Student: The target is a bacterial DNA-binding transcriptional regulator of the MarR family, with this sequence: MHEAVARRAGLSGTDHKYLGFLIEKGQMTAGELSTLTGLTTGAVTGLIDRFEKKNLVKRRFAQDDRRKVIIEPNTEIILSLLVPLYEEFRSKSEELMASFSNEEIKVIETYFSKAIDIMTETTHKLNGKQS

The starting design is a 94-residue minibinder: SSNVRFFRILVSLIPFLDEDNAYPMLRIIYYLTLEVKSDIRKSDDEEEKEELKEILRQIISLLEKIGEKFPDEEFVQKIVSMKKNRIENFLASQ

Co-folded model of the target and the binder:
Amino acid sequence: MHEAVARRAGLSGTDHKYLGFLIEKGQMTAGELSTLTGLTTGAVTGLIDRFEKKNLVKRRFAQDDRRKVIIEPNTEIILSLLVPLYEEFRSKSEELMASFSNEEIKVIETYFSKAIDIMTETTHKLNGKQS
Amino acid sequence: SSNVRFFRILVSLIPFLDEDNAYPMLRIIYYLTLEVKSDIRKSDDEEEKEELKEILRQIISLLEKIGEKFPDEEFVQKIVSMKKNRIENFLASQ
């Protein structure tokens, strides 16, 4: 466990993003991952090789098409890497909100809600409100 | 509770979503959903469980709003639909 945590500390920010795609969508083909990431198929293969070496994913072949490779995430292991980033975001967001009073938050929410309404109404009028 | 307060923070960010930050938001909602499901499983208080289930129902509504904001983003639509189905199945099993 401790050695695995040290190795995970070497993952790039983009690696964390791609691991997020895997656990949130679930299993997917290399082609689907290429589409989601914008990476070439070759780059996706290299990414999957690195993740498999770190035991973050597993490859298997589809039963109906052995040329179709399915990438299965090891969800528990991946979550152990990603949850700390979520906890950091949540902690910072709660601290930011706590720096304002409840009344100040209500004013901010009201201002943006009304500003959005004005922009929406003006846009409809400029577009020649449908008839 | 702290889950309600954090959920309200996420709702406040909806007007500022665009194609670049919709996926990070969906990721954050996923982790919140995992926390709420865990809290439901750990609770032995039926009133508390019902309050937590209501948070999950509100998360479904939040996911629907995100889907409505990005109607032409196929990835967003698929993720929203999948997350809603998983929450609905969880609620049905409770």

Where do they meet?

Tutor: On a helical surface of the target. Binder helix 1 lies along target Y86, F89, R90, S93 and M97, reaching F112 and I116. Helix 2 meets G20, I23, E24 and the stretch from L79 to R90, while helix 4 covers F21, E24, K25 and L36. All structures and binding changes here are computed, and none is confirmed by measurement.

Student: Does E35P in the binder compromise recognition of the target?

Tutor: Yes, predicted recognition is compromised, so the starting design remains the running best. E35, in helix 2, hydrogen-bonds to target Y86 and forms a salt bridge with R90. Proline can do neither and may distort the helix, though the variant has no reliable pose to check.

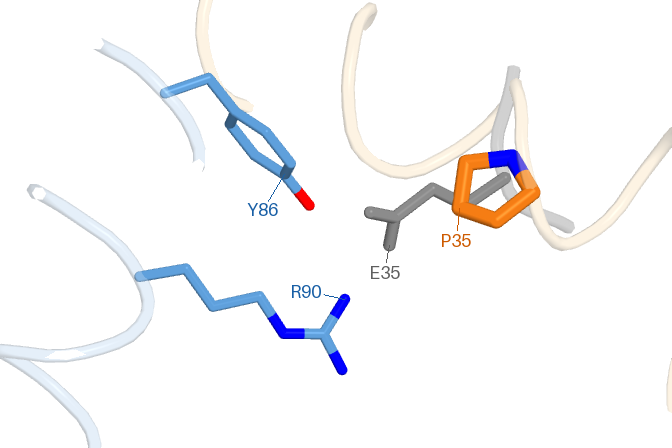
E35P overlaid on the earlier pose near target Y86 and R90, with the old side chain gray, the new one orange and target residues blue. The close-ups each come from a single predicted structure, whose polar contacts are dashed; the text counts only contacts that most of the models share.

Student: What verdict would you give Y23G?

Tutor: Unfavourable; predicted binding goes down. Y23, in helix 2, hydrogen-bonds to the backbone of target G20. Glycine removes the side chain and may loosen the helix, but again the model cannot place the binder with confidence.

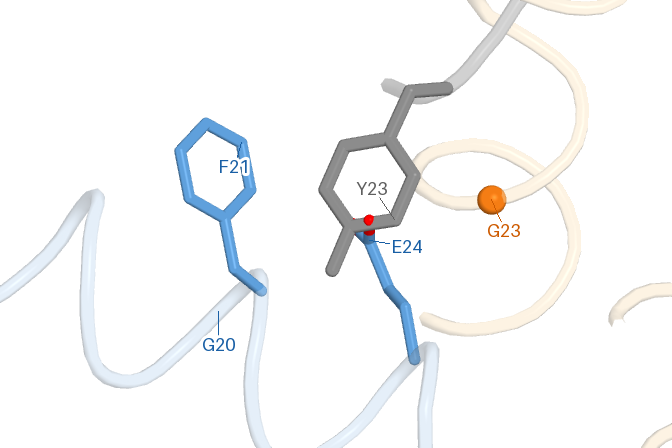
Y23G beside target G20, F21 and E24.

Student: Does the Y31F variant gain or lose affinity compared with the running best?

Tutor: It gains a great deal of predicted affinity and becomes the running best. Both rings, in helix 2, sit against target L79, L82, V83 and Y86, so the likely benefit is removing a hydroxyl from greasy surroundings. Binder R8 also gains a salt bridge with target E109, and binder R27 reaches L82.

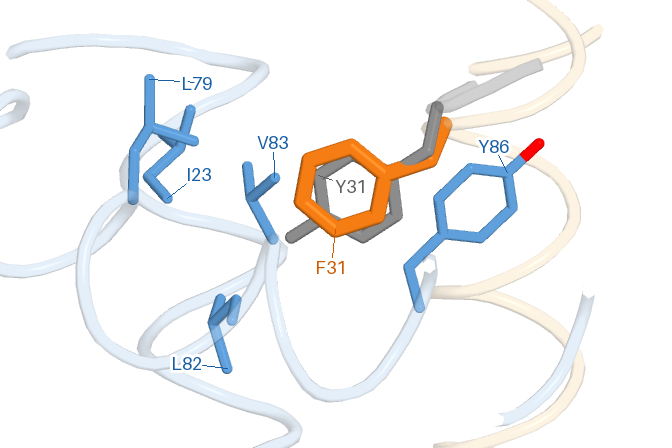
Y31F among target I23, L79, L82, V83 and Y86.

Student: How does R27I look for binding?

Tutor: Promising: modelled binding improves, and the substitution joins Y31F in the running best. This helix 2 position trades contact with target L82 for H16 and G20, and binder P24 also settles against H16. A compact nonpolar side chain probably suits the surface at a glycine better than a long, charged one.

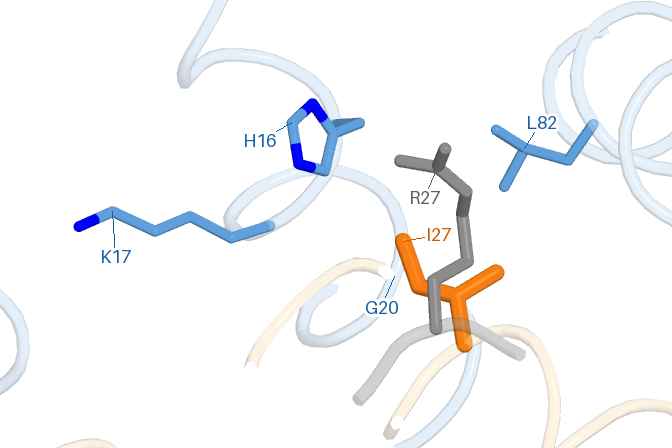
R27I near target H16, K17, G20 and L82.

Student: Judge the K83N variant: does binding drop?

Tutor: Yes, it is predicted to drop, so lysine stays. K83, in helix 4, forms a salt bridge with target E24, whereas neutral asparagine offers only a hydrogen bond. Binder P24 and I27 also slip off target H16 and G20, respectively.

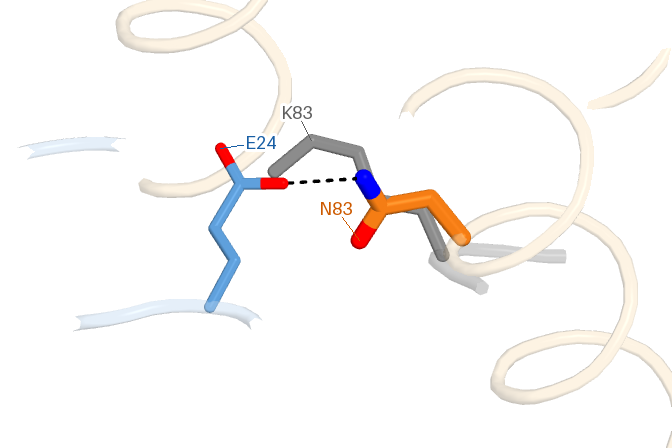
K83N next to target E24.

Student: Does I9F hurt binding?

Tutor: No, it helps in the predictions and is carried forward. I9, in helix 1, touches target S93 and M97. The larger ring keeps both and adds F89 and L96, apparently filling a hydrophobic patch more completely. Binder R5 gains a hydrogen bond to the M97 backbone.

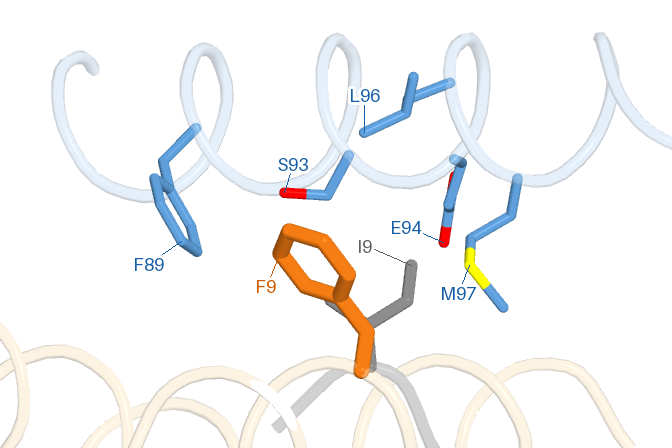
I9F against target F89, S93, E94, L96 and M97.

Student: Does F9N, at that same position, compromise recognition?

Tutor: Yes, computed recognition suffers, and F9 stays. Asparagine hydrogen-bonds to target S93 and still touches M97, but gives up F89 and L96. Binder R86 gains a salt bridge with target E24, yet new polar contacts seem not to repay the lost nonpolar coverage.

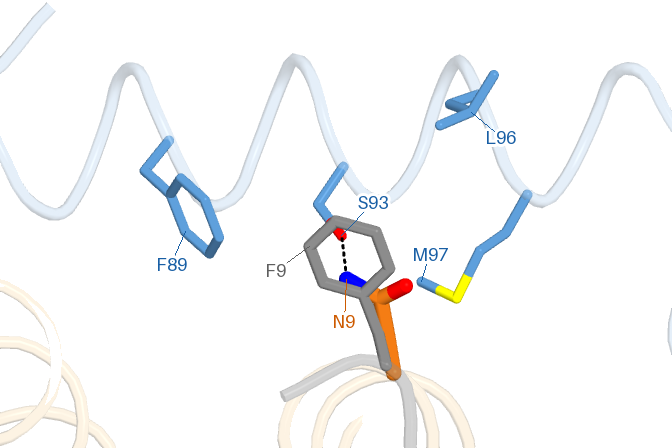
F9N with target F89, S93, L96 and M97.

Student: What is your verdict on F75I?

Tutor: Neutral; predicted binding is flat, and the running best stands. F75, in helix 4, spreads over target K17, Y18, F21, L36 and T37. Isoleucine keeps only F21 and T37, while binder K78 moves onto F21. The full ring appears dispensable.

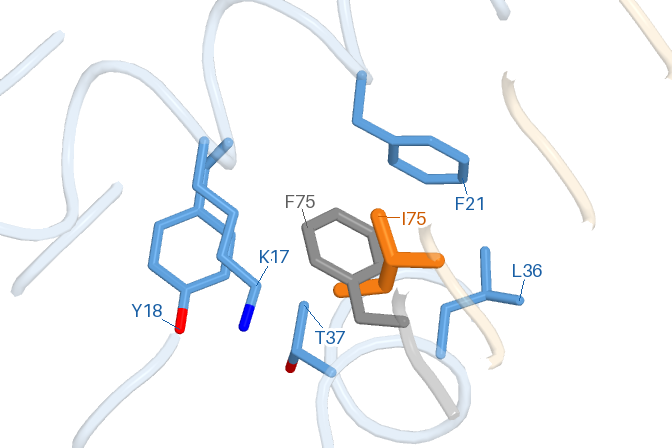
F75I near target K17, Y18, F21, L36 and T37.

Student: Does I28V gain or lose affinity?

Tutor: Neither; computed affinity is conserved, and I28 is retained. The smaller valine, in helix 2, still rests on target Y86 and F89 and also touches M1, so the missing carbon seems to matter little.

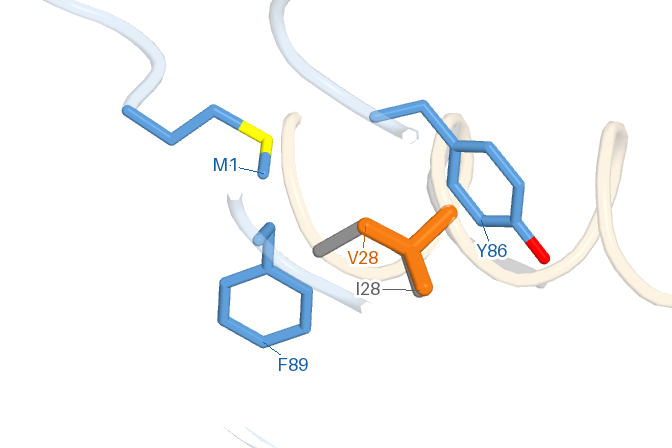
I28V beside target M1, Y86 and F89.

Student: How does Y23R look?

Tutor: Poor; modelled binding deteriorates, so tyrosine remains. In the running best, Y23 leans on target K17. Arginine does too, but brings positive charges close together, a plausible cause. Binder P24 also loses target H16.

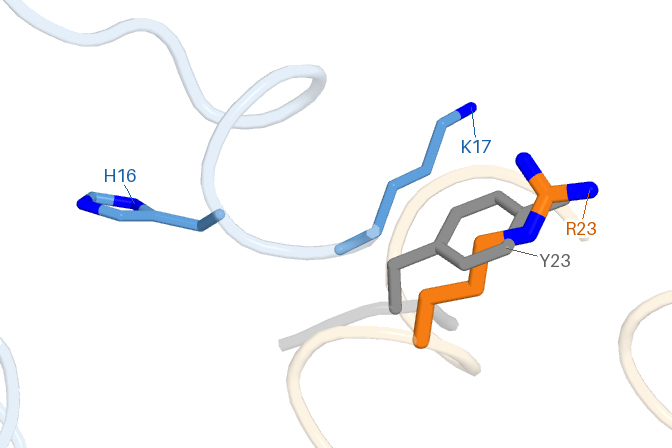
Y23R near target H16 and K17.

Student: Judge Y23H: does binding drop?

Tutor: No, it is expected to hold steady, and the running best is unchanged. Histidine lies against target K17 as tyrosine does. Taken with glycine and arginine, this suggests the position suits a largely uncharged ring.

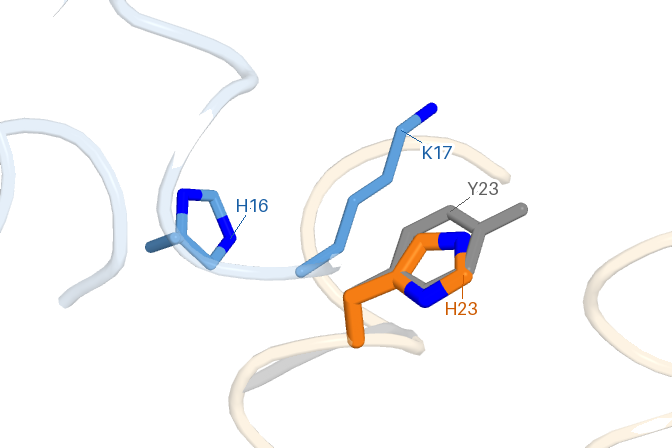
Y23H near target H16 and K17.

Student: Does F6Q hurt binding?

Tutor: No, predicted binding is essentially unchanged, and F6 stays. From helix 1, its ring contacts target Y86, F89, R90 and S93. Glutamine leaves the aromatics but hydrogen-bonds to S93 and the R90 backbone, which may compensate.

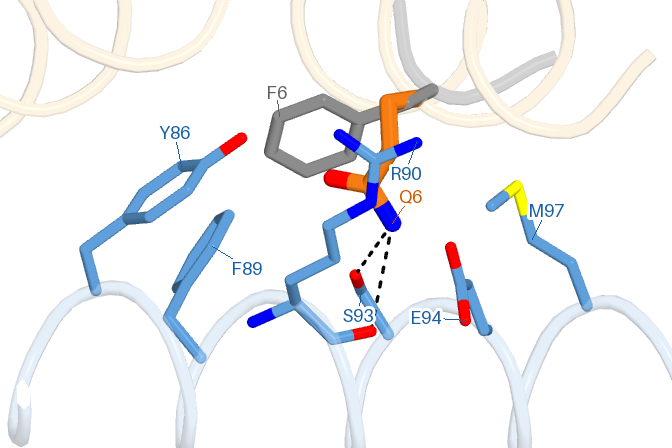
F6Q among target Y86, F89, R90, S93, E94 and M97.

Student: Does R8Y compromise recognition?

Tutor: Yes, recognition weakens in the model, so arginine is kept. Tyrosine replaces the helix 1 salt bridge to target E109 with packing on E109, F112, S113 and I116. Binder R5 takes over the bridge but releases the M97 backbone, and binder P15 leaves I116. That rearrangement may cost more than the ring adds.

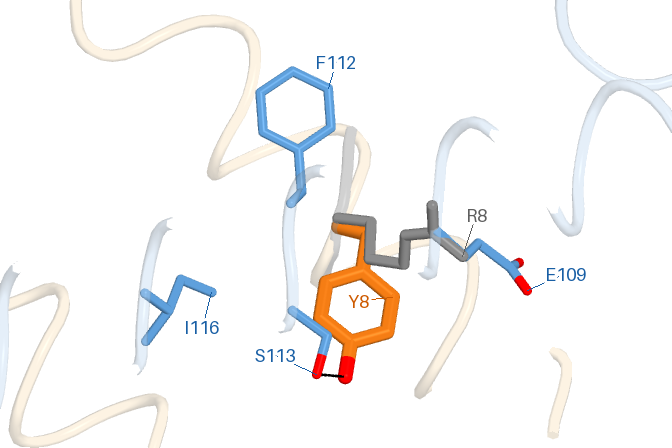
R8Y with target E109, F112, S113 and I116, the old binder overlaid on the new pose.

Student: What verdict would you give K83E?

Tutor: Strongly unfavourable; predicted binding falls sharply, and K83 stays. The salt bridge with target E24 disappears, and glutamate finds no lasting partner, probably because the acids repel. Binder P24 and I27 also lose their hold around target H16 and G20.

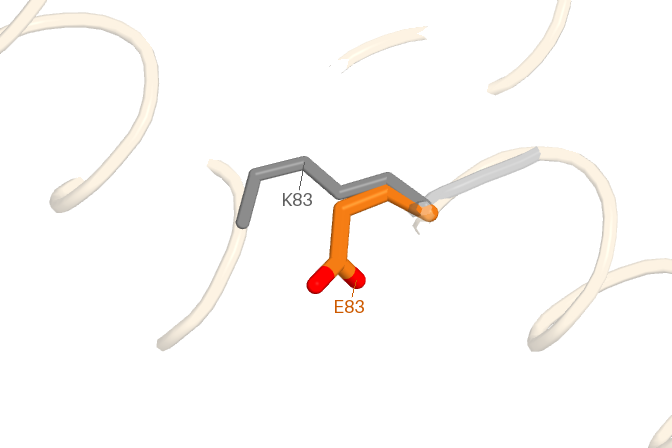
K83E with the old binder overlaid on the new pose and no target residue near enough to draw.

Student: Does F31I gain or lose affinity against the running best?

Tutor: Neither; expected affinity is conserved, and F31 remains. Isoleucine loses target L79 but keeps L82, V83 and Y86, and binder L32 joins in on Y86. Being nonpolar seems to matter more here than being aromatic.

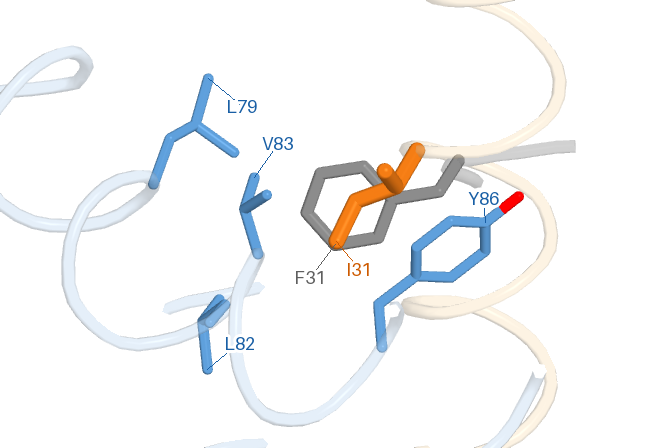
F31I against target L79, L82, V83 and Y86.

Student: How does I28L look?

Tutor: Unremarkable, with modelled binding unchanged, so it is not adopted. Leucine covers the same target Y86 and F89, although binder L10 loses F89. As with valine, the exact aliphatic shape appears unimportant.

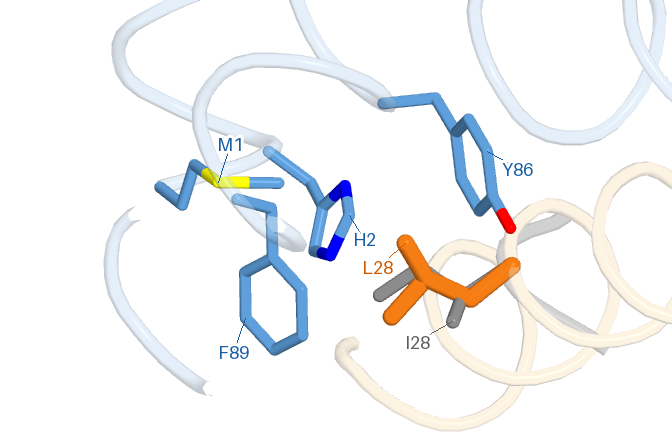
I28L near target M1, H2, Y86 and F89.

Student: Judge the E35W variant: does binding drop?

Tutor: Yes, it drops steeply in the predictions, and E35 stays. Tryptophan rests on target R90 but forfeits both the salt bridge and the hydrogen bond to Y86. Binder F6 and L10 also come off Y86 and F89, respectively. Since proline fares poorly too, glutamate's polar pairing probably matters.

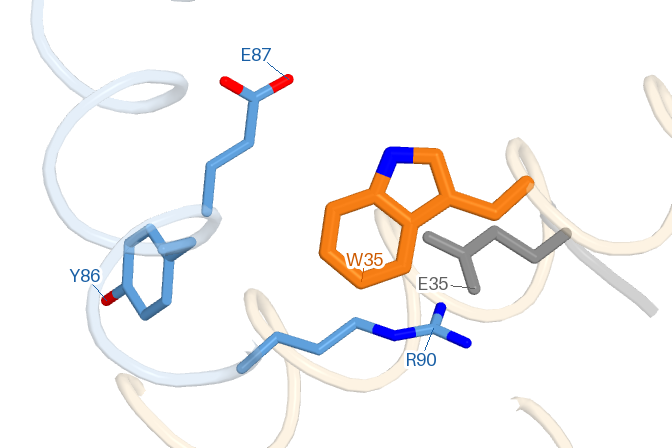
E35W beside target Y86, E87 and R90.

Student: Does K83R hurt binding?

Tutor: No, computed binding is essentially the same, and lysine is retained. Arginine preserves the salt bridge with target E24. Set beside asparagine and glutamate, that points to positive charge as the useful feature.

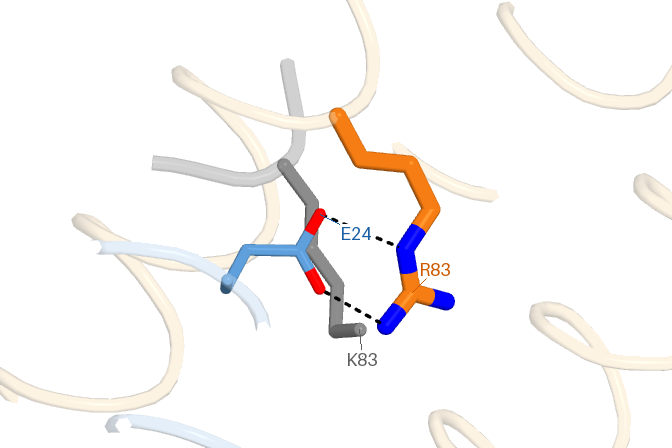
K83R next to target E24.

Student: Does F75L compromise recognition?

Tutor: No, predicted recognition is unaffected, and F75 remains. Leucine keeps target Y18 and F21 while letting go of K17, L36 and T37. F21 is the contact shared by all the side chains tried here, so covering it may be enough.

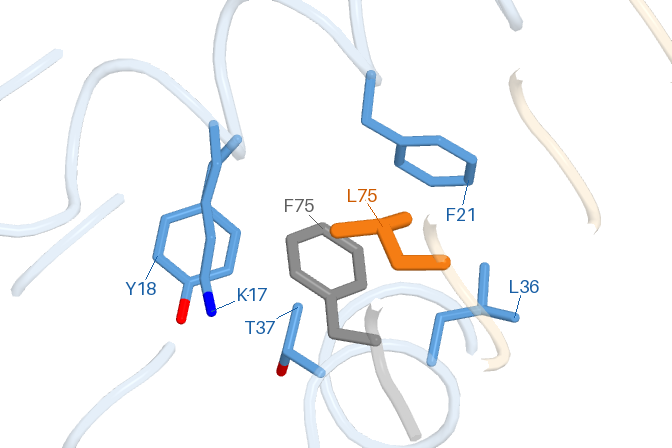
F75L near target K17, Y18, F21, L36 and T37.

Student: Which design is best overall?

Tutor: The one carrying Y31F, R27I and I9F, which has a confidently modelled interface and is predicted to bind far better than the start: SSNVRFFRFLVSLIPFLDEDNAYPMLIIIYFLTLEVKSDIRKSDDEEEKEELKEILRQIISLLEKIGEKFPDEEFVQKIVSMKKNRIENFLASQ

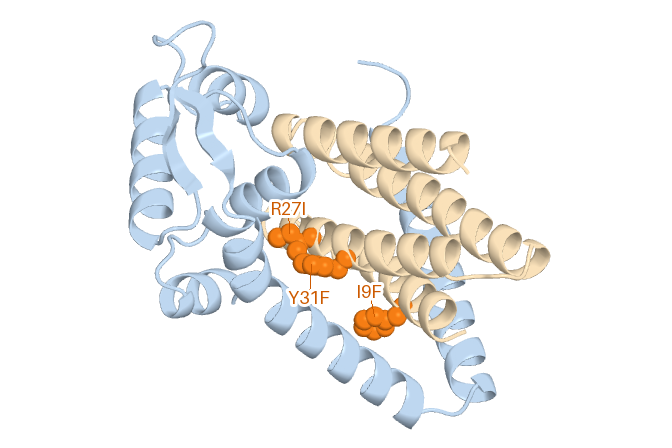
The final complex, with the target pale blue, the binder pale orange and side chains that differ from the start as orange spheres.

Student: So what does this target want from a binder?

Tutor: The predictions favour nonpolar packing supported by matched charges. Binder position 31 suits phenylalanine or isoleucine against target L79 to Y86, position 9 a large hydrophobic ring against F89, L96 and M97, and position 27 isoleucine over H16 and G20. For charges, they favour glutamate at binder 35 facing target R90 and Y86, lysine or arginine at 83 facing E24, and arginine at 8 facing E109. Position 23 suits tyrosine or histidine beside target K17. Positions 28 and 75 tolerate other aliphatic residues, and 6 accepts glutamine.

They disfavour a hydroxyl on the ring at 31, a small polar residue at 9, glycine or arginine at 23, and trading away a salt bridge, even for a bulky aromatic. The largest predicted losses come from an acid facing target E24 and from tryptophan in place of binder E35.